Client: The target is a bacterial four helix bundle protein: MEKNKINNEPSRSRADELEERLIDFAVRIIKLSSCLPKTPAGKHTAGQILRSGTSPAPNYGEARGAESHADFVHKVRIVLKELNETSIWLRVIERSRILKPELLTEIIQENNELCRIFTASLATARKGKQ

The starting minibinder is: QKPMGDAIIDFLLSLSPEQPDEDFAILDAYFAAEKAGDTGAMKRAKGQLREMAKDHPEFFKYMFGKDADSDQ

Backbone model:
């Protein structure tokens, strides 16, 4: 593949890649929610994780368009809040055994990595505000 | 002229976004030292961050602002 020199495009924004990563995460959450059983517990959990897991992407998009530092910090805090809530729902799904654990391993790991990234981003942004 | 905060993300994800535990350790050390009031540890972590971010000068200036040129 002659285009493997794409790694020489240092100007491609990592922030663009993170936004795509959050969109992919939202898509994964949508697919996962559709696999939950149609029991009262499954329906409740599906509704909750669908809301929380699809919110990070648009909120990060808004953070990138923020017109003030305070607005940026606020939107990033929302992203992190929703990722933390999604982590809780994934753990509920795992421990209740509503889905096979192996279906959750990768999305739990990705959720954790996203939480780490936004935790560091928030801390850094608060520092830079000074 | 980057959007607000993109400099932060560009730096953090240049470190290996799929292994943040190890790659964010210096940043974690800085904030832990700041919470503890350990100015010696803060200075050491800041020096390490300066080295790691030498290809991301806008990040270092964003994070440290008026203190970016200081040893402290």
């Amino acid at each position: 593949m002659e285009k493997n020199k794409i790694n020489n495009e240092p100007s491609r924004s990592r922030a663009d890649e993170l936004e795509e990563r959050l969109i992919d995460f939202a898509v994964r959450i949508i697919k996962l929610s559709s696999c939950l059983p149609k029991t009262p517990a499954g329906k409740h959990t599906a509704g909750q994780i669908l809301r929380s897991g699809t919110s990070p992407a648009p909120n990060y998009g808004e953070a990138r368009g923020a017109e003030s530092h305070a607005d940026f910090v606020h939107k990033v805090r929302i992203v992190l809040k929703e990722l933390n809530e999604t982590s809780i729902w994934l753990r509920v799904i795992e421990r209740s055994r509503i889905l096979k654990p192996e279906l959750l391993t990768e999305i739990i790991q990705e959720n954790n990595e996203l939480c780490r990234i936004f935790t560091a981003s928030l801390a850094t942004a608060r520092k830079g505000k000074q | 002229q980057k959007p607000m905060g993109d400099a932060i993300i560009d730096f953090l994800l240049s470190l290996s976004p799929e292994q943040p535990d190890e790659d964010f350790a210096i940043l974690d050390a800085y904030f832990a030292a700041e919470k503890a009031g350990d100015t010696g540890a803060m200075k050491r972590a800041k020096g390490q961050l300066r080295e790691m971010a030498k290809d991301h000068p806008e990040f270092f200036k964003y994070m440290f602002g008026k203190d970016a040129d200081s040893d402290q």

Consultant: All structures and outcomes here are computed predictions, with no experiment to confirm them.

Client: What does L13M do to the binder?

Consultant: Predicted affinity rises. In helix 1, leucine touches target R14 and I117, while methionine keeps R14 and trades I117 for E17 and L18. Its flexible chain may fit this patch better, although binder D6 loses its salt bridge to target R64. This becomes the parent sequence.

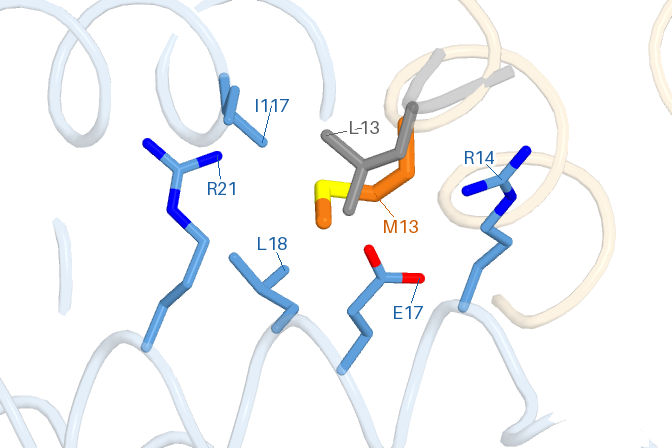
L13M near target R14, E17 and L18, with the old side chain gray, the new one orange and target residues blue. These views use one predicted model apiece and draw its polar contacts as dashes; only those that persist from model to model count as bonds in the text.

Client: And D6E+L12I+Y62F?

Consultant: It scores about level with the parent sequence, which stays. Binder position 12 trades target S121 for I117, position 62 in helix 4 loses its hydrogen bond to target H69, and E6 finds no lasting partner. Gains and losses may cancel.

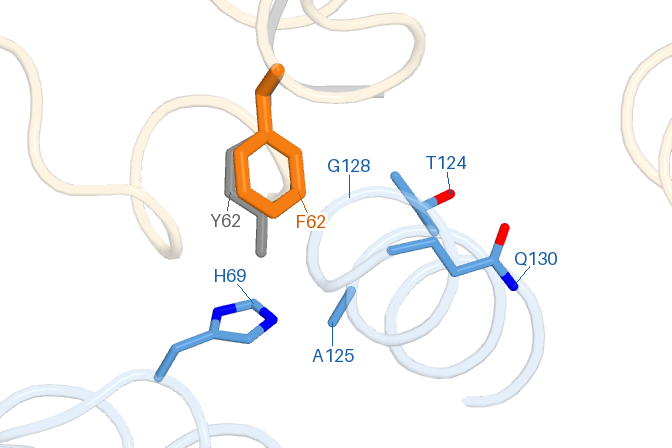
Y62F beside target H69, A125 and G128.

Client: What about P3Q+G5W+I8W?

Consultant: This mutant is predicted to bind far worse and cannot be placed reliably on the target. In the parent sequence, G5 grazes target F72 and I8 rests against target S121, T124 and A125. Tryptophans may be too bulky there.

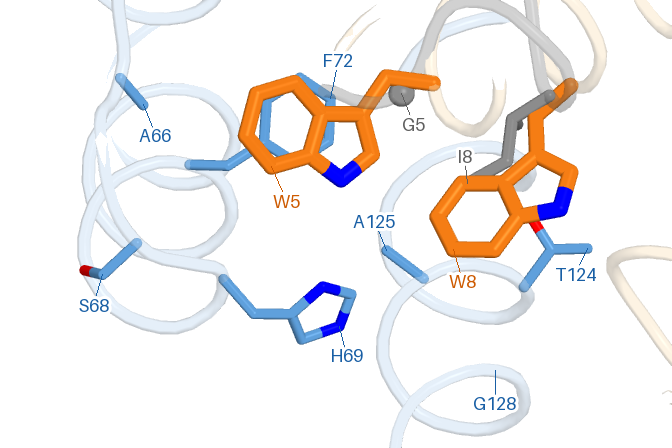
I8W and G5W with target F72, T124 and A125.

Client: How does I8H+L12Y+M63D fare?

Consultant: Predicted affinity falls sharply, leaving no dependable complex. The original hydrophobic side chains cover the target helix from A120 to K127. Burying polar or charged groups there is probably costly, but no single change can be blamed.

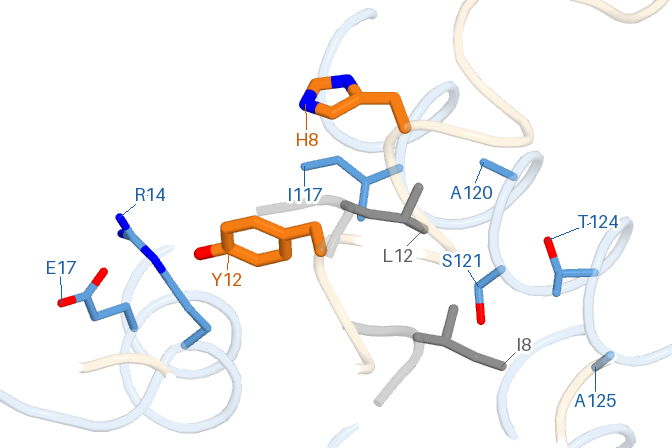
L12Y and I8H near target A120, S121 and T124.

Client: And M4L+I8H+D10Q?

Consultant: It scores far below the parent sequence, and its placement is uncertain. Binder M4 originally meets target S68, H69 and F72, and D10 meets target R14. Every mutant replacing I8 fares badly, hinting that isoleucine matters, though it never changes alone.

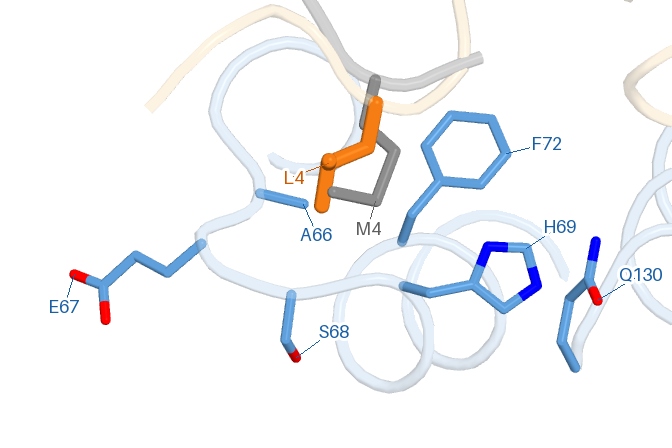
M4L beside target S68, H69 and F72.

Client: What happens with F31Y+F59Y+Y62R?

Consultant: It is a much poorer predicted binder, with no trustworthy arrangement. The original rings cover the target from A123 to G128. Extra hydroxyls may be hard to bury, and arginine could be repelled by target K127.

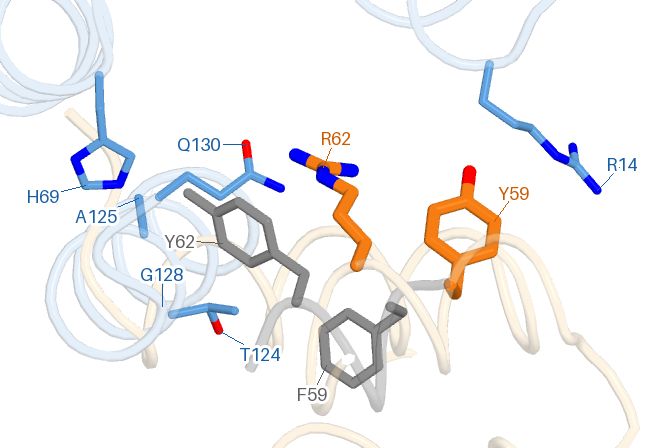
Y62R and F59Y laid onto the parent sequence's pose, near target H69, T124 and G128.

Client: What about G5A+Y62F?

Consultant: Predicted affinity decreases. Alanine meets target F72 more fully than glycine, but binder M4 leaves target S68. Phenylalanine keeps tyrosine's packing yet lacks the hydroxyl that bonds to target H69, which may contribute.

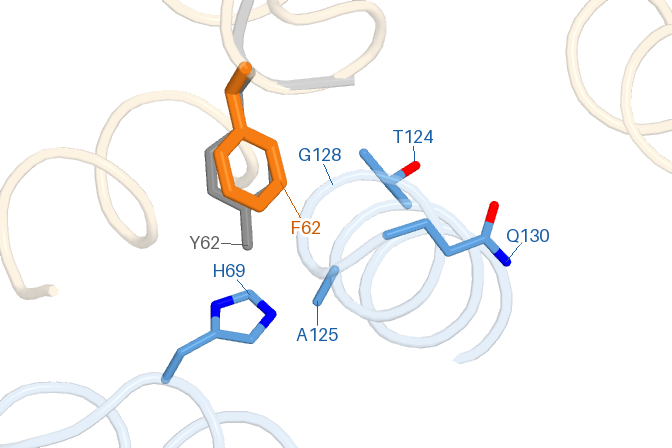
Y62F among target H69, T124, A125 and G128.

Client: And M13F+E34Q?

Consultant: This one is predicted to bind worse. Phenylalanine swaps target E17 for I117, while glutamine in helix 2 gives up the salt bridge to target K127. Either the rigid ring or the missing charge could be responsible.

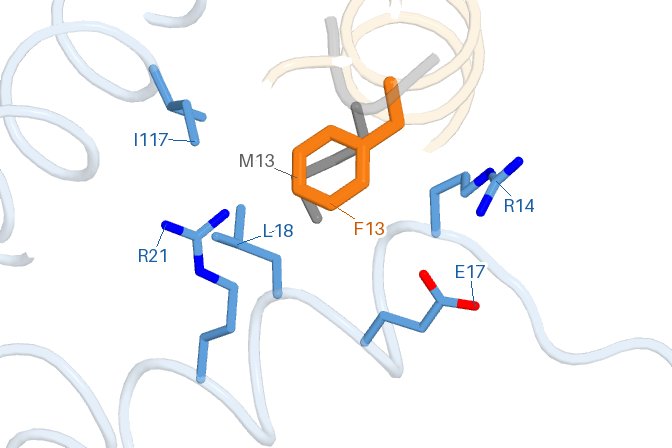
M13F near target R14, L18 and I117.

Client: How does D6E+L12I+F59V compare?

Consultant: It scores far above the parent sequence and replaces it. E6 sits more firmly against target A15, I12 adds target I117 to A120 and S121, and the smaller V59 only brushes target T124. Binder I9 also gains target Y60 and F72. Since D6E+L12I makes no headway alongside Y62F, the difference lies in shrinking position 59, keeping Y62, or both, perhaps letting helix 1 settle better.

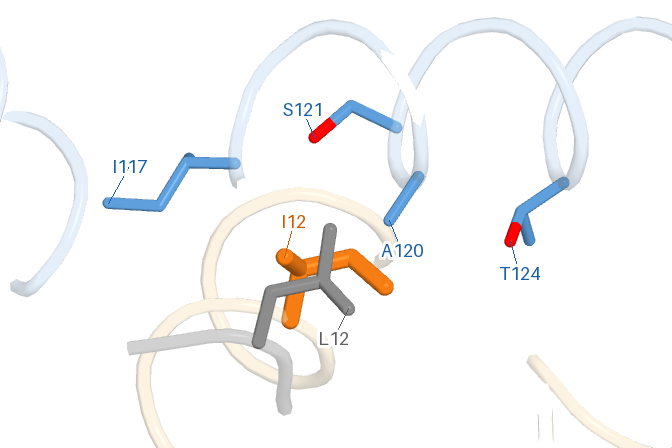
L12I against target I117, A120 and S121.

Client: What does E6M do?

Consultant: Predicted affinity falls steeply. Methionine loses glutamate's contact with target A15, the binder shifts, and its D10 leaves target R14. An acidic side chain probably helps orient helix 1 near the target's arginines.

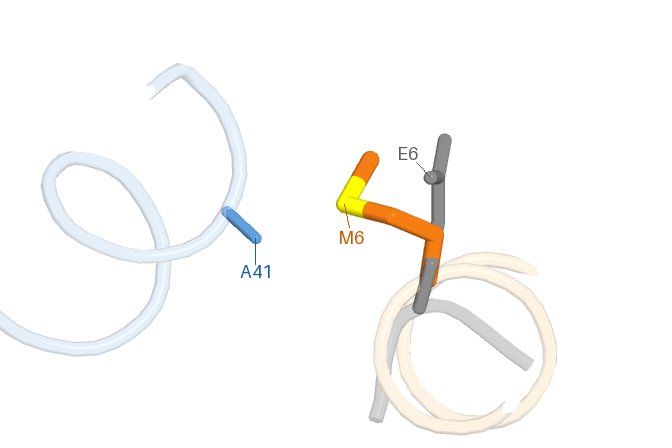
E6M with target A41, the old binder laid onto the new pose.

Client: And P3E+I12V+Y62F?

Consultant: It is predicted to bind much worse, with no convincing complex. Valine shortens a side chain lying on target I117, A120 and S121, and phenylalanine cannot make tyrosine's hydrogen bonds to target H69 and the A125 backbone. Both could matter more than replacing P3, a loop residue without a stable contact.

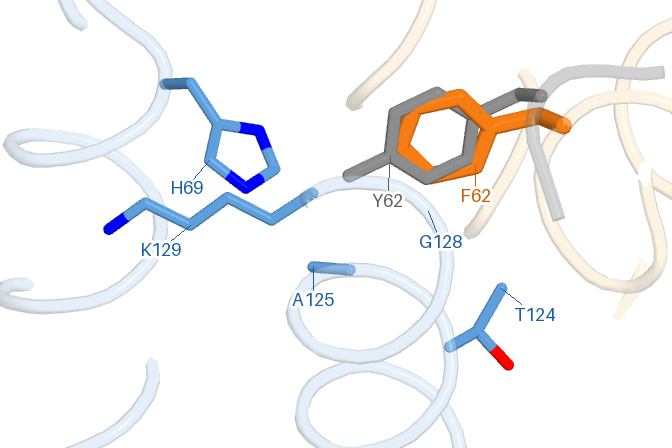
Y62F near target H69, A125 and K129.

Client: What about P17S+Y62W?

Consultant: Predicted affinity increases, and both changes join the parent sequence. Tryptophan keeps packing against target H69, A125 and G128, adds K129, and replaces tyrosine's hydrogen bonds with one to the target's T124 backbone. Binder S17 grazes target R14, and neighbouring S16 gains target I117. A larger ring that still donates a hydrogen bond plausibly helps, but so might removing proline.

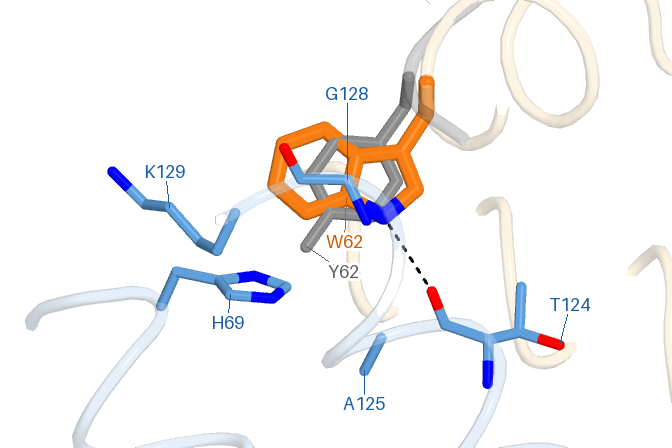
Y62W among target H69, T124, G128 and K129.

Client: How does F24W+V59L+M63H do?

Consultant: It scores far below the parent sequence. All three positions keep their partners, and histidine even bonds to the target's T124 backbone. However, binder L27 loses target A120, and Y30 and F31 stop packing against target K127. Added bulk may lift helix 2 away.

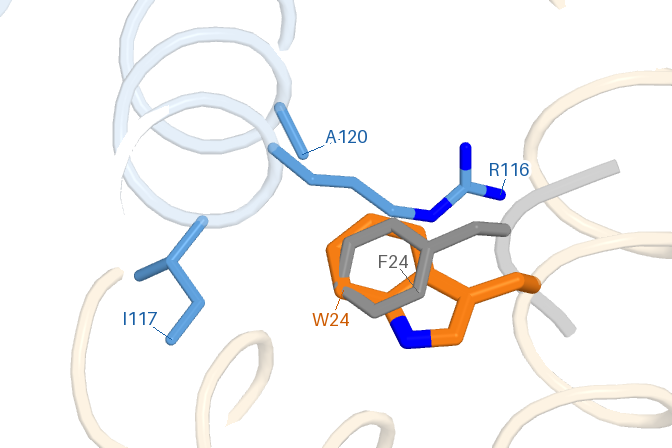
F24W beside target R116, I117 and A120.

Client: And M13F+D21A?

Consultant: This is a far poorer predicted binder. Phenylalanine keeps methionine's partners and adds target E17, while alanine removes the salt bridge to target R116. The lost charge is a likely cause, but both M13F mutants also remove a salt bridge, so the ring's own effect is unresolved.

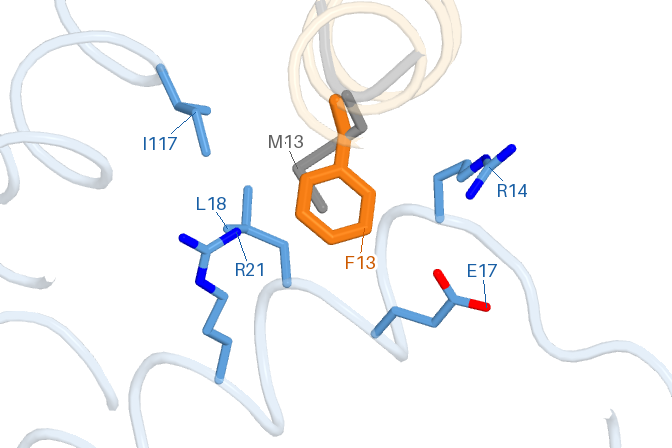
M13F with target R14, E17, L18 and I117.

Client: What happens with I12M+M63W?

Consultant: Predicted affinity decreases. Position 12 trades target I117 for T124. Tryptophan adds a hydrogen bond to target T124, but binder W62 loses target A125 and binder F64 loses target K127. Crowding may outweigh the new bond.

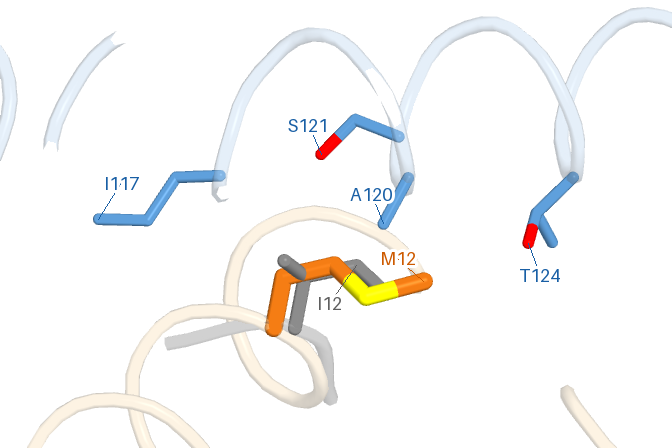
I12M near target I117, S121 and T124.

Client: And I12A+F24K+W62F?

Consultant: It is predicted to bind far worse. Alanine no longer reaches target I117, and lysine abandons target R116, I117 and A120, perhaps repelled by the arginine. F62 loses target G128, K129 and the backbone hydrogen bond. A new salt bridge from binder E6 to target R64 apparently cannot compensate.

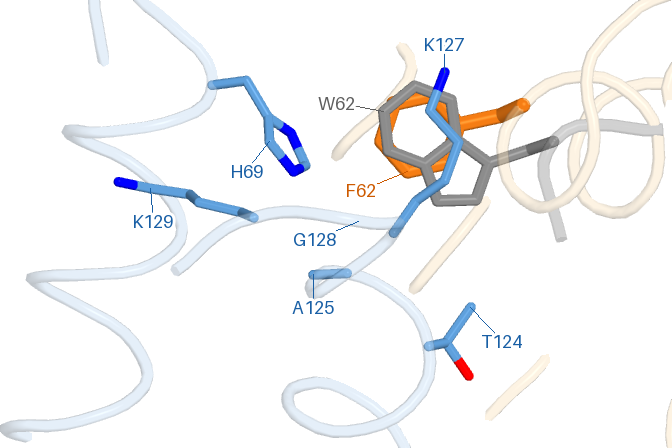
W62F beside target H69, A125, G128 and K129.

Client: Which sequence is best overall?

Consultant: The one carrying D6E+L12I+L13M+P17S+F59V+Y62W, predicted to bind far better than the start, in a confidently modelled complex: QKPMGEAIIDFIMSLSSEQPDEDFAILDAYFAAEKAGDTGAMKRAKGQLREMAKDHPEVFKWMFGKDADSDQ

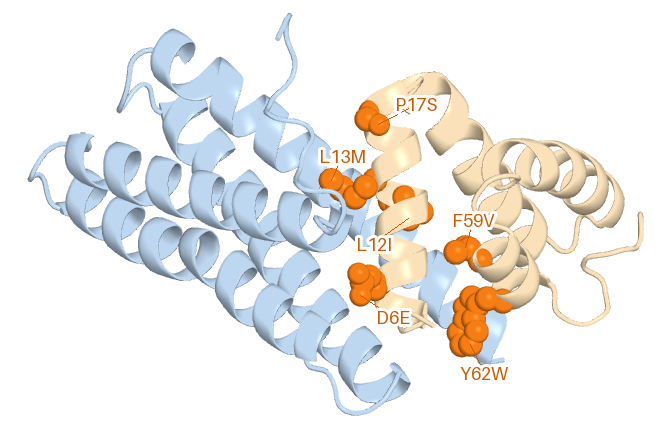
The final complex, with the target pale blue, the binder pale orange and side chains that differ from the start as orange spheres.

Client: What does this target want from a binder?

Consultant: The predictions favor hydrophobic cover along the target helix from I117 to K129, with acidic residues at the edges. On binder helix 1, that means isoleucine at 8 and 12, I9 against target L18, Y60 and F72, and flexible M13 spanning target R14, L18 and I117. Helix 2 supplies aromatic F24, Y30 and F31, while its D21 and E34 pair with target R116 and K127. Helix 4 does best with a small residue at 59, a large ring able to donate a hydrogen bond at 62, and methionine at 63.

They also favor keeping binder position 6 acidic, and avoiding bulk at 5 and 8, polar replacements in the hydrophobic patch, and loss of the helix 2 salt bridges. Only L13M and E6M are isolated changes, so the other preferences are inferred from contacts and combined mutants.